Engineer: How does an antibody grip a site where charged arginine and glutamate sit among greasy methionine and leucine? The target is a cupin domain-containing protein.

Target sequence: MIKKKNEMVTSVREKMRGGNGSVLATSLMDEGTIAHCRLFSELKLEKGCSIGQHDHVNETEYYLITGGQGIVTEADGEKTVSAGDLVITGGGASHAIRNEGDEPLTFIALIILD

Starting Fv: VH: EVQLVQSGAEVKKPGSSVKVSCKASGGIFSSLDDSWVRQAPGQGLEWMGGIDYIFGTTNYAQKFQGRVTITADESTSTAYMELSSLRSEDTAVYYCARKGSLGEDEPSWGQGTLVTVSS VL: NFMLTQPHSVSESPGKTVTISCTRSSGDIGESFVYWYQQRPGSAPTTVIYRDDKRPSGVPDRFSGSIDSSSNSASLTISGLKTEDEADYYCQSDDLNLVLWVFGGGTKLTVL

Structure prediction before any mutation:
Amino acid sequence: MIKKKNEMVTSVREKMRGGNGSVLATSLMDEGTIAHCRLFSELKLEKGCSIGQHDHVNETEYYLITGGQGIVTEADGEKTVSAGDLVITGGGASHAIRNEGDEPLTFIALIILD
Amino acid sequence: EVQLVQSGAEVKKPGSSVKVSCKASGGIFSSLDDSWVRQAPGQGLEWMGGIDYIFGTTNYAQKFQGRVTITADESTSTAYMELSSLRSEDTAVYYCARKGSLGEDEPSWGQGTLVTVSS
Amino acid sequence: NFMLTQPHSVSESPGKTVTISCTRSSGDIGESFVYWYQQRPGSAPTTVIYRDDKRPSGVPDRFSGSIDSSSNSASLTISGLKTEDEADYYCQSDDLNLVLWVFGGGTKLTVL
Repeated sequence: MIKKKNEMVTSVREKMRGGNGSVLATSLMDEGTIAHCRLFSELKLEKGCSIGQHDHVNETEYYLITGGQGIVTEADGEKTVSAGDLVITGGGASHAIRNEGDEPLTFIALIILD
Repeated sequence: EVQLVQSGAEVKKPGSSVKVSCKASGGIFSSLDDSWVRQAPGQGLEWMGGIDYIFGTTNYAQKFQGRVTITADESTSTAYMELSSLRSEDTAVYYCARKGSLGEDEPSWGQGTLVTVSS
Repeated sequence: NFMLTQPHSVSESPGKTVTISCTRSSGDIGESFVYWYQQRPGSAPTTVIYRDDKRPSGVPDRFSGSIDSSSNSASLTISGLKTEDEADYYCQSDDLNLVLWVFGGGTKLTVL
């Protein structure tokens, strides 16, 4: 089976988790079609956009960065990420991510339930 | 299964506000989205807005934009819908509803809250 | 942004089969899940079909849901019709681009 990009639906999420601006979320698989998976989407943040600080309890979220640069905020401070980097947040830990750069920040977001 | 219990009926004057609560039990509160739906006498179901706990966002029907506020308190497993600047046309039964989640996948509806707006 | 159109009413005799249609005006019906709600007079709605074709526990298997891409529609089928099935039935689907719910206008089912 091959799911074509033009069959994937994109939605706009304003002020995601209390962040700034918009996040474009493209659903890679329909909700409820992957066991133990709450989210499998490509997320895109234009310059100045962010996802606010939030926790992951009884689940783990993975961000695989595919384009641009981002700033991830974790409990111990801010860290720069770029294409190819993997951000892993679970076990009650929290994170935020923002794009202060000139290019779109893109990543795959995956949430797996414990 | 998730059970949704709403606050009791209210009688309001035009120009006032109402805040209806919806308490969830028997499931994971923050793994679901909550929607608010109303039904005026003799009419169909009308979506007002909802909160998405996965993305942490709220969305409102254009008709209610600026008059409706949907919030949630995770510590009490309670969602709230507040409708301001009430008019007689806002007389309706207000419902909270959930579509279900992975692992607890049964959708549910609250019992409804009658809001009557009269002078 | 799209509308869901249902017949205003349908009727059928006990023991027979009825099908209630739900036609999407634009975009593909298969783009998002379809839900079906039953509402008896004076009562809150209850879900009889979710995610196109799934039944919550307690809903009899004589209720079924289906999607027809060629007519851009969903259907609720009730076989072995019983007098307690007399109710209003609403279809509902999401506009995933605008992140909002769309309801059909409702269908009054009469069991004669």

Analyst: Every structure and every effect on binding here is a computed prediction, with nothing measured. Numbering is sequential along each chain. Antibody residues carry VH or VL, and the rest are the target's.

Engineer: The first candidate is VH L32H, at a leucine with no steady target contact. What happens?

Analyst: The modelled interface deteriorates, so the start remains the running best. No reliable pose emerges, and the contacts don't explain why.

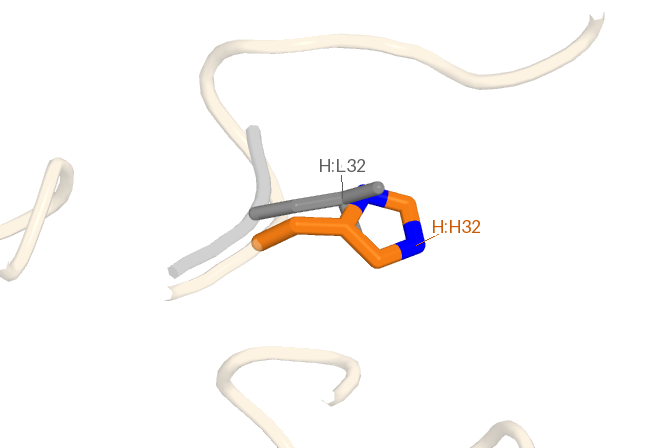
VH L32H, with the old side chain gray and the new one orange; target residues, blue in close-ups, are too distant to appear. The close-ups each come from a single predicted structure, whose polar contacts are dashed; a bond that most other predictions lack is treated as absent in the text.

Engineer: What about VL N97Q? That CDR-L3 asparagine hydrogen-bonds to the Thr10 backbone.

Analyst: The modelled interface improves greatly, making this the running best. Glutamine only grazes the strand from Val9 to Val12. Perhaps the shorter asparagine's bond holds the loop awkwardly.

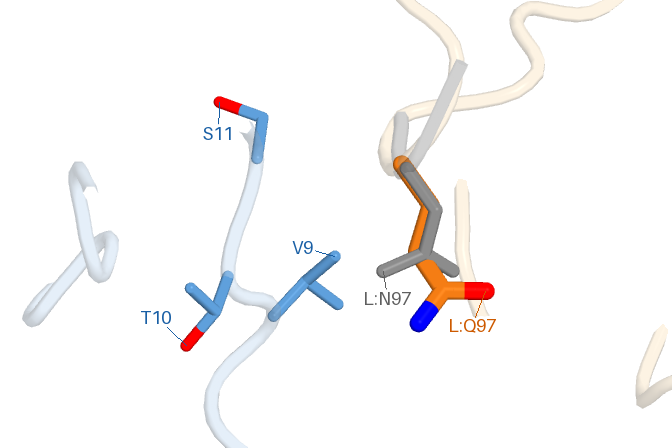
VL N97Q beside target Val9, Thr10 and Ser11.

Engineer: Next is VH Y53H+F55R+G56L with VL F33P. All three VH residues bond to Arg17 through their backbones, VH Phe55 nestles against Arg13, Met16, Ala25 and Leu39, and VL Phe33 brushes Glu31.

Analyst: The modelled interface deteriorates sharply, with no dependable pose. Arginine probably suits that largely nonpolar pocket poorly, though no replacement is isolated.

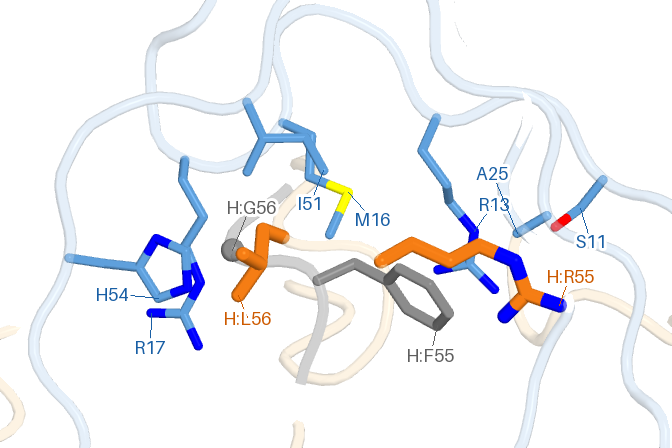
VH F55R+G56L laid onto the earlier pose, near target Arg13, Met16 and Arg17.

Engineer: And VH L32H on this running best, where the leucine rests against Glu31?

Analyst: The deterioration is large, and the antibody's placement is uncertain. Lost packing may contribute, but this replacement also fares poorly in the start, which lacks that contact.

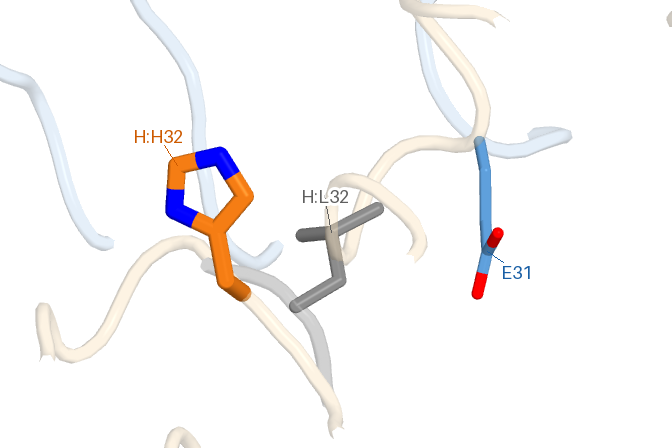
VH L32H beside target Glu31.

Engineer: Take VH D52E+F55W+G56T with VL V99E. VH Asp52 forms a salt bridge with Arg13, which VL Val99 also touches. VH Phe55 fills the pocket, and VH Gly56 bonds to Arg17.

Analyst: The modelled interface deteriorates badly, and no pose is convincing. The larger VH side chains may crowd the closely fitted CDR-H2 loop.

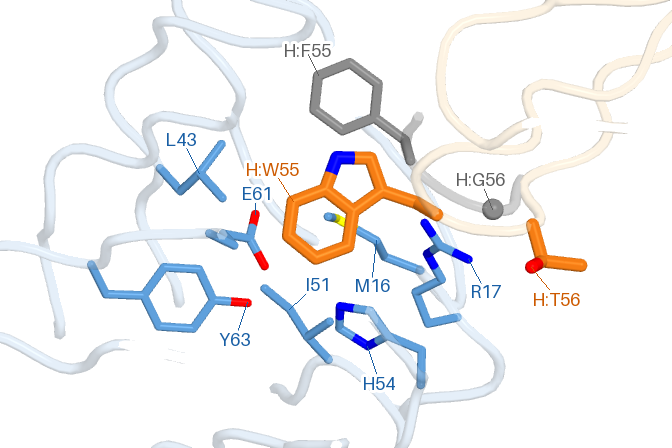
VH F55W+G56T laid onto the earlier pose, near target Met16, Arg17 and Leu43.

Engineer: How does VL F33K fare alone? The phenylalanine only skims Glu31.

Analyst: There is a steep deterioration. Lysine finds no steady partner despite the nearby acids, and so small a lost contact hardly explains the result.

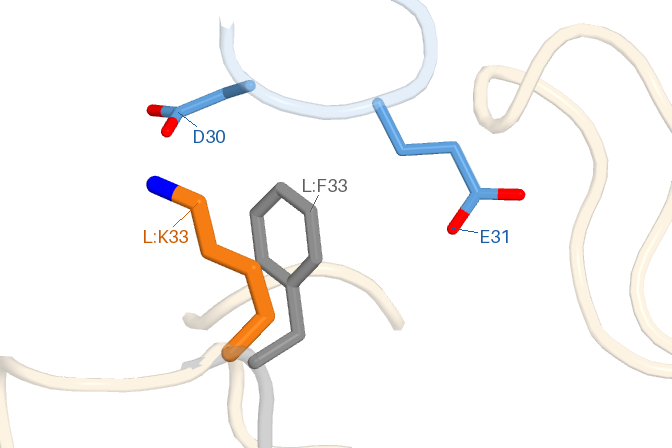
VL F33K near target Asp30 and Glu31.

Engineer: Consider VH Y53L+F55Y+T57V with VL R51K. VH Tyr53 bonds to Arg17, VH Phe55 occupies the pocket, VH Thr57 lies against Arg13 and Met16, and VL Arg51 bonds to the Glu31 backbone.

Analyst: The modelled interface deteriorates greatly, leaving no trustworthy pose. Several contact residues change together, so blame can't be assigned.

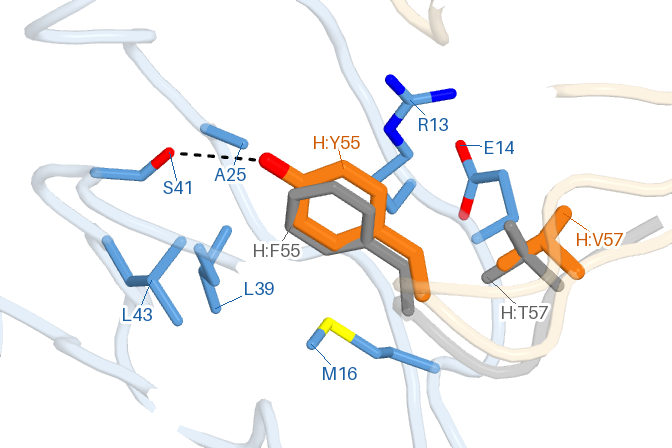
VH F55Y+T57V near target Arg13, Met16, Leu39 and Ser41.

Engineer: What of VH F55V+T57E+L102Q with VL R51L? Three of those positions are the same, and VH Leu102 sits against Cys37, Arg38 and Leu113.

Analyst: A large deterioration follows, without a reliable pose. Shrinking the pocket residue and making the CDR-H3 leucine polar plausibly sacrifices hydrophobic burial at two places.

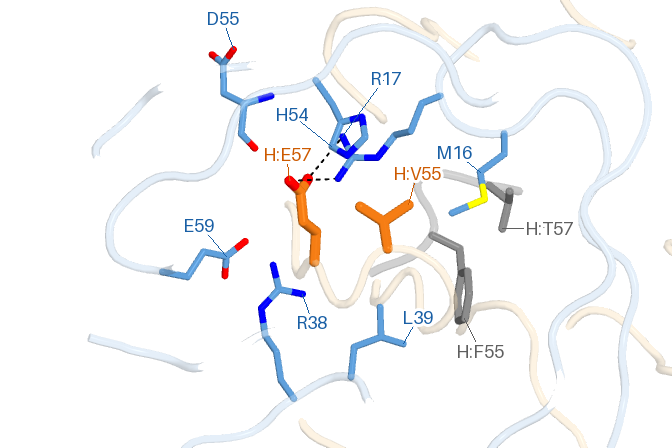
VH F55V+T57E near target Met16, Arg17, Arg38 and Leu39.

Engineer: And VL V99Y, where valine leans on Arg13?

Analyst: The modelled interface deteriorates severely, and the pose is unresolved. A ring may be too bulky beside the arginine that pairs with VH Asp52.

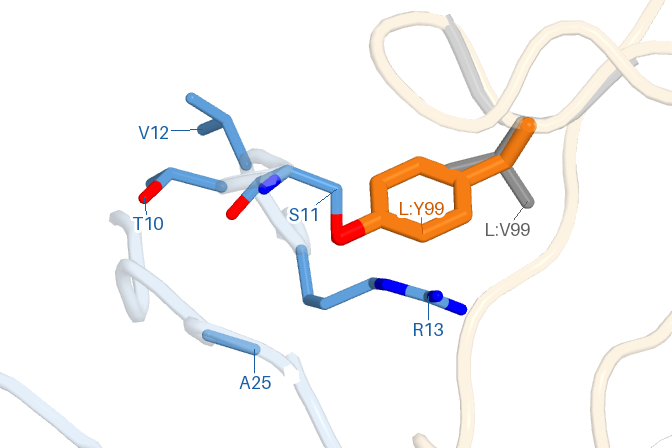
VL V99Y laid onto the earlier pose, near target Ser11, Val12 and Arg13.

Engineer: Now VH L32D+F55Y with VL L96S+Q97N. VH Leu32 touches Glu31, VH Phe55 holds the pocket, VL Leu96 covers Val9, and VL Gln97 grazes that strand.

Analyst: It deteriorates heavily, with no credible pose. This undoes the favorable glutamine replacement, and aspartate might repel Glu31, but the effects can't be separated.

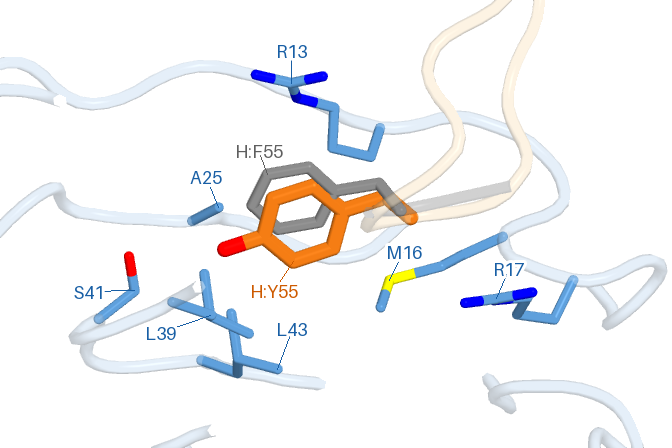
VH F55Y laid onto the earlier pose, near target Met16, Ala25, Leu39 and Ser41.

Engineer: VH D52Y+F55E replaces the Arg13 salt-bridge partner and the pocket phenylalanine. What follows?

Analyst: The modelled interface deteriorates sharply, and the antibody can't be placed with confidence. Removing a charge pair while putting a carboxylate among nonpolar residues is probably costly.

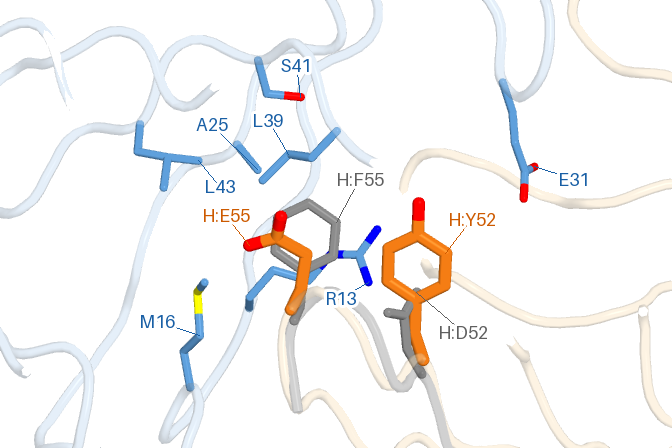
VH D52Y+F55E laid onto the earlier pose, near target Arg13, Met16 and Leu39.

Engineer: What about VH L102P alone, at the leucine against Cys37, Arg38 and Leu113?

Analyst: The deterioration is large. The pose shifts and proline meets Gly32 instead, suggesting that leucine's reach toward Leu113 matters.

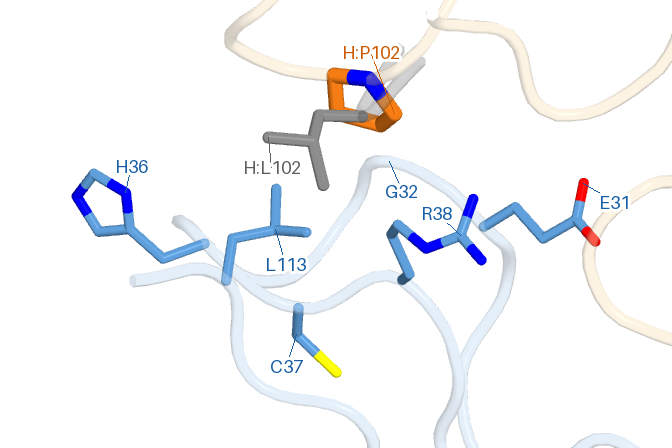
VH L102P near target Gly32, Cys37, Arg38 and Leu113.

Engineer: Next is VH F29D+G103P. The phenylalanine has no steady contact, and the glycine just brushes Gly32.

Analyst: The modelled interface improves, and both replacements enter the running best. VH Pro103 lies along Gly32, Thr33, Ile34 and Ala35. VH Ser101 gains a backbone bond to Gly32, and VL Phe33 settles against Asp30 and Thr33. Proline may stiffen CDR-H3 into a matching shape. VH Asp29 has no steady contact, though it could contribute indirectly.

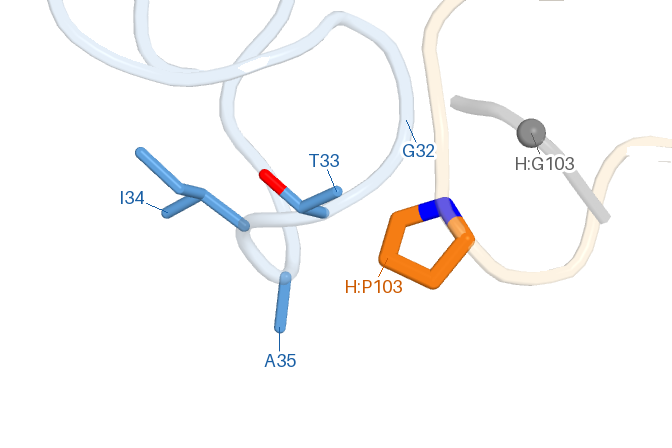
VH G103P beside target Gly32, Thr33, Ile34 and Ala35.

Engineer: Then VH D29F+L32H+F55Y with VL F33K? VH Asp29 has no partner, VH Leu32 touches Glu31, VH Phe55 has its pocket and Arg17 bond, and VL Phe33 meets Asp30 and Thr33.

Analyst: This improves the modelled interface and becomes the running best. VH Tyr55 keeps the pocket contacts and hydrogen-bonds to Ser41. The Arg17 backbone bond passes to VH Gly56, and VH Thr57 gains contact with Arg13. VH Phe29 and VH His32 have no steady contacts, while VL Lys33 grazes Asp30 and Glu31.

The new hydroxyl bond may help, but it isn't isolated. Three of these replacements appear in earlier losing candidates, so context seems to matter, possibly through VH Pro103.

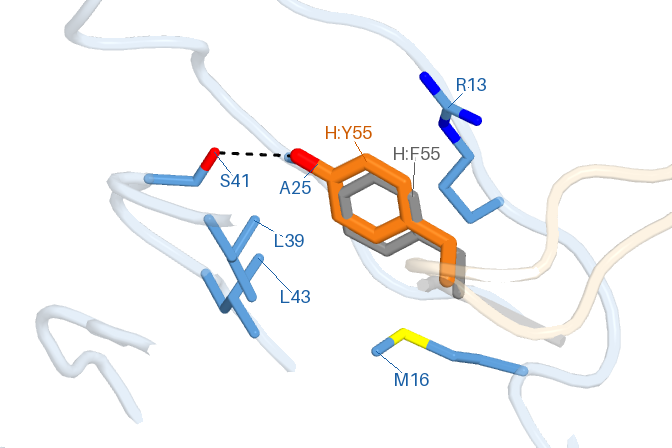
VH F55Y among target Arg13, Met16, Ala25, Leu39 and Ser41.

Engineer: How about VH I54L+Y55F? The isoleucine touches Arg38 and Leu39 and bonds to Arg17 through its backbone, while the tyrosine reaches Ser41 from the pocket.

Analyst: The modelled interface deteriorates greatly. Leucine keeps Arg17 and Leu39 but loses Arg38, and phenylalanine stays in the pocket without the Ser41 bond. CDR-H3 also loses Ile34, Ala35 and His36. Regained bonds from VH Phe55 to Arg17 and VL Arg51 to Glu31 apparently don't compensate. Isoleucine's branching, the hydroxyl or both may matter.

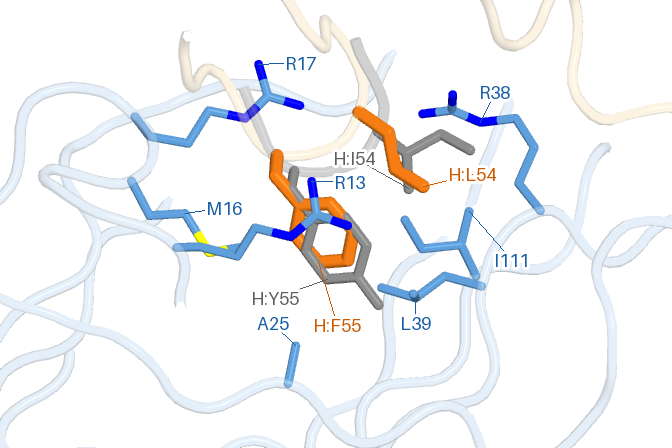
VH I54L+Y55F near target Met16, Arg17, Arg38 and Leu39.

Engineer: Take VH D52P+Y53F with VL R51K+L96F. In that order, the old residues contact Arg13, Arg17, Gly32 and Val9.

Analyst: A severe deterioration results, with no dependable pose. Proline can't form the salt bridge and may distort CDR-H2, though the other replacements could share the blame.

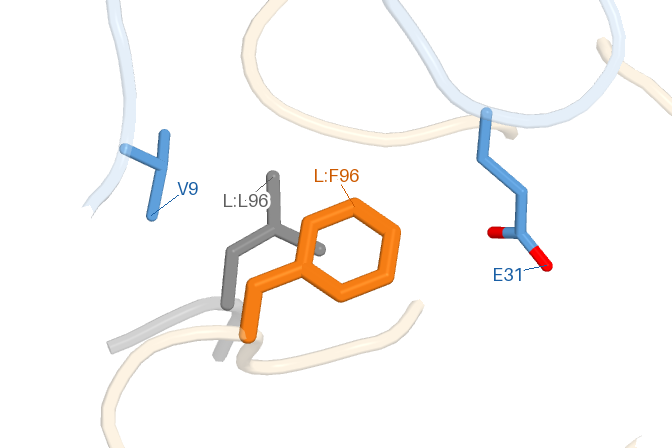
VL L96F near target Val9 and Glu31.

Engineer: And VH S31Q+Y55D+G56H with VL V99F? The old residues meet Arg38, the pocket with Ser41, the Arg17 backbone and Arg13, respectively.

Analyst: The modelled interface deteriorates steeply, and no clear pose remains. Charge in the pocket and extra bulk at three small residues are plausible causes.

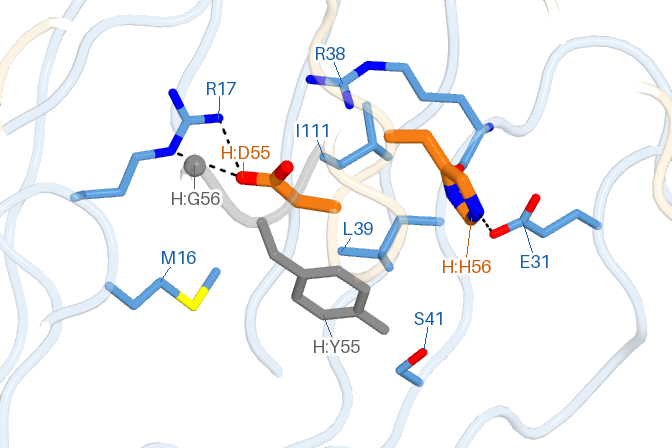
VH Y55D+G56H near target Met16, Arg17, Leu39 and Ser41.

Engineer: Which candidate ranks best overall?

Analyst: The one carrying VH L32H+F55Y+G103P and VL F33K+N97Q. Its modelled interface improves greatly on the start and is confidently predicted.

Its sequence: VH: EVQLVQSGAEVKKPGSSVKVSCKASGGIFSSHDDSWVRQAPGQGLEWMGGIDYIYGTTNYAQKFQGRVTITADESTSTAYMELSSLRSEDTAVYYCARKGSLPEDEPSWGQGTLVTVSS VL: NFMLTQPHSVSESPGKTVTISCTRSSGDIGESKVYWYQQRPGSAPTTVIYRDDKRPSGVPDRFSGSIDSSSNSASLTISGLKTEDEADYYCQSDDLQLVLWVFGGGTKLTVL

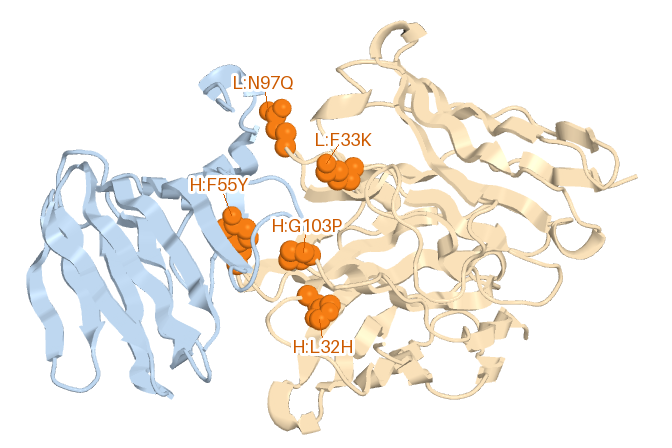
The whole final complex, with the target pale blue, the binder pale orange and side chains that differ from the start as orange spheres.

Engineer: So what does this target want from a binder?

Analyst: The predictions favor an aromatic ring at VH 55 against Arg13, Met16, Ala25 and Leu39, in the best candidate a tyrosine reaching Ser41. Around it they favor VH Asp52 pairing with Arg13, VH Ile54 against Arg38 and Leu39, and CDR-H2 backbone bonds to Arg17, including one from VH Gly56. In CDR-H3, they favor VH Leu102 reaching Leu113 and VH Pro103 lining the loop from Gly32 to Ala35. In VL, they prefer Gln97 to asparagine and keep Leu96 on the target's Val9, with compact Val99 on its Arg13.

They disfavor proline at VH 102 and a bulky ring at VL 99. Candidates that put charge at VH 55 or replace VH Asp52 or VH Gly56 also fare poorly, though always with other replacements present. VH His32 and VL Lys33 each harm the modelled interface alone yet appear in the best candidate, so they need judging in context.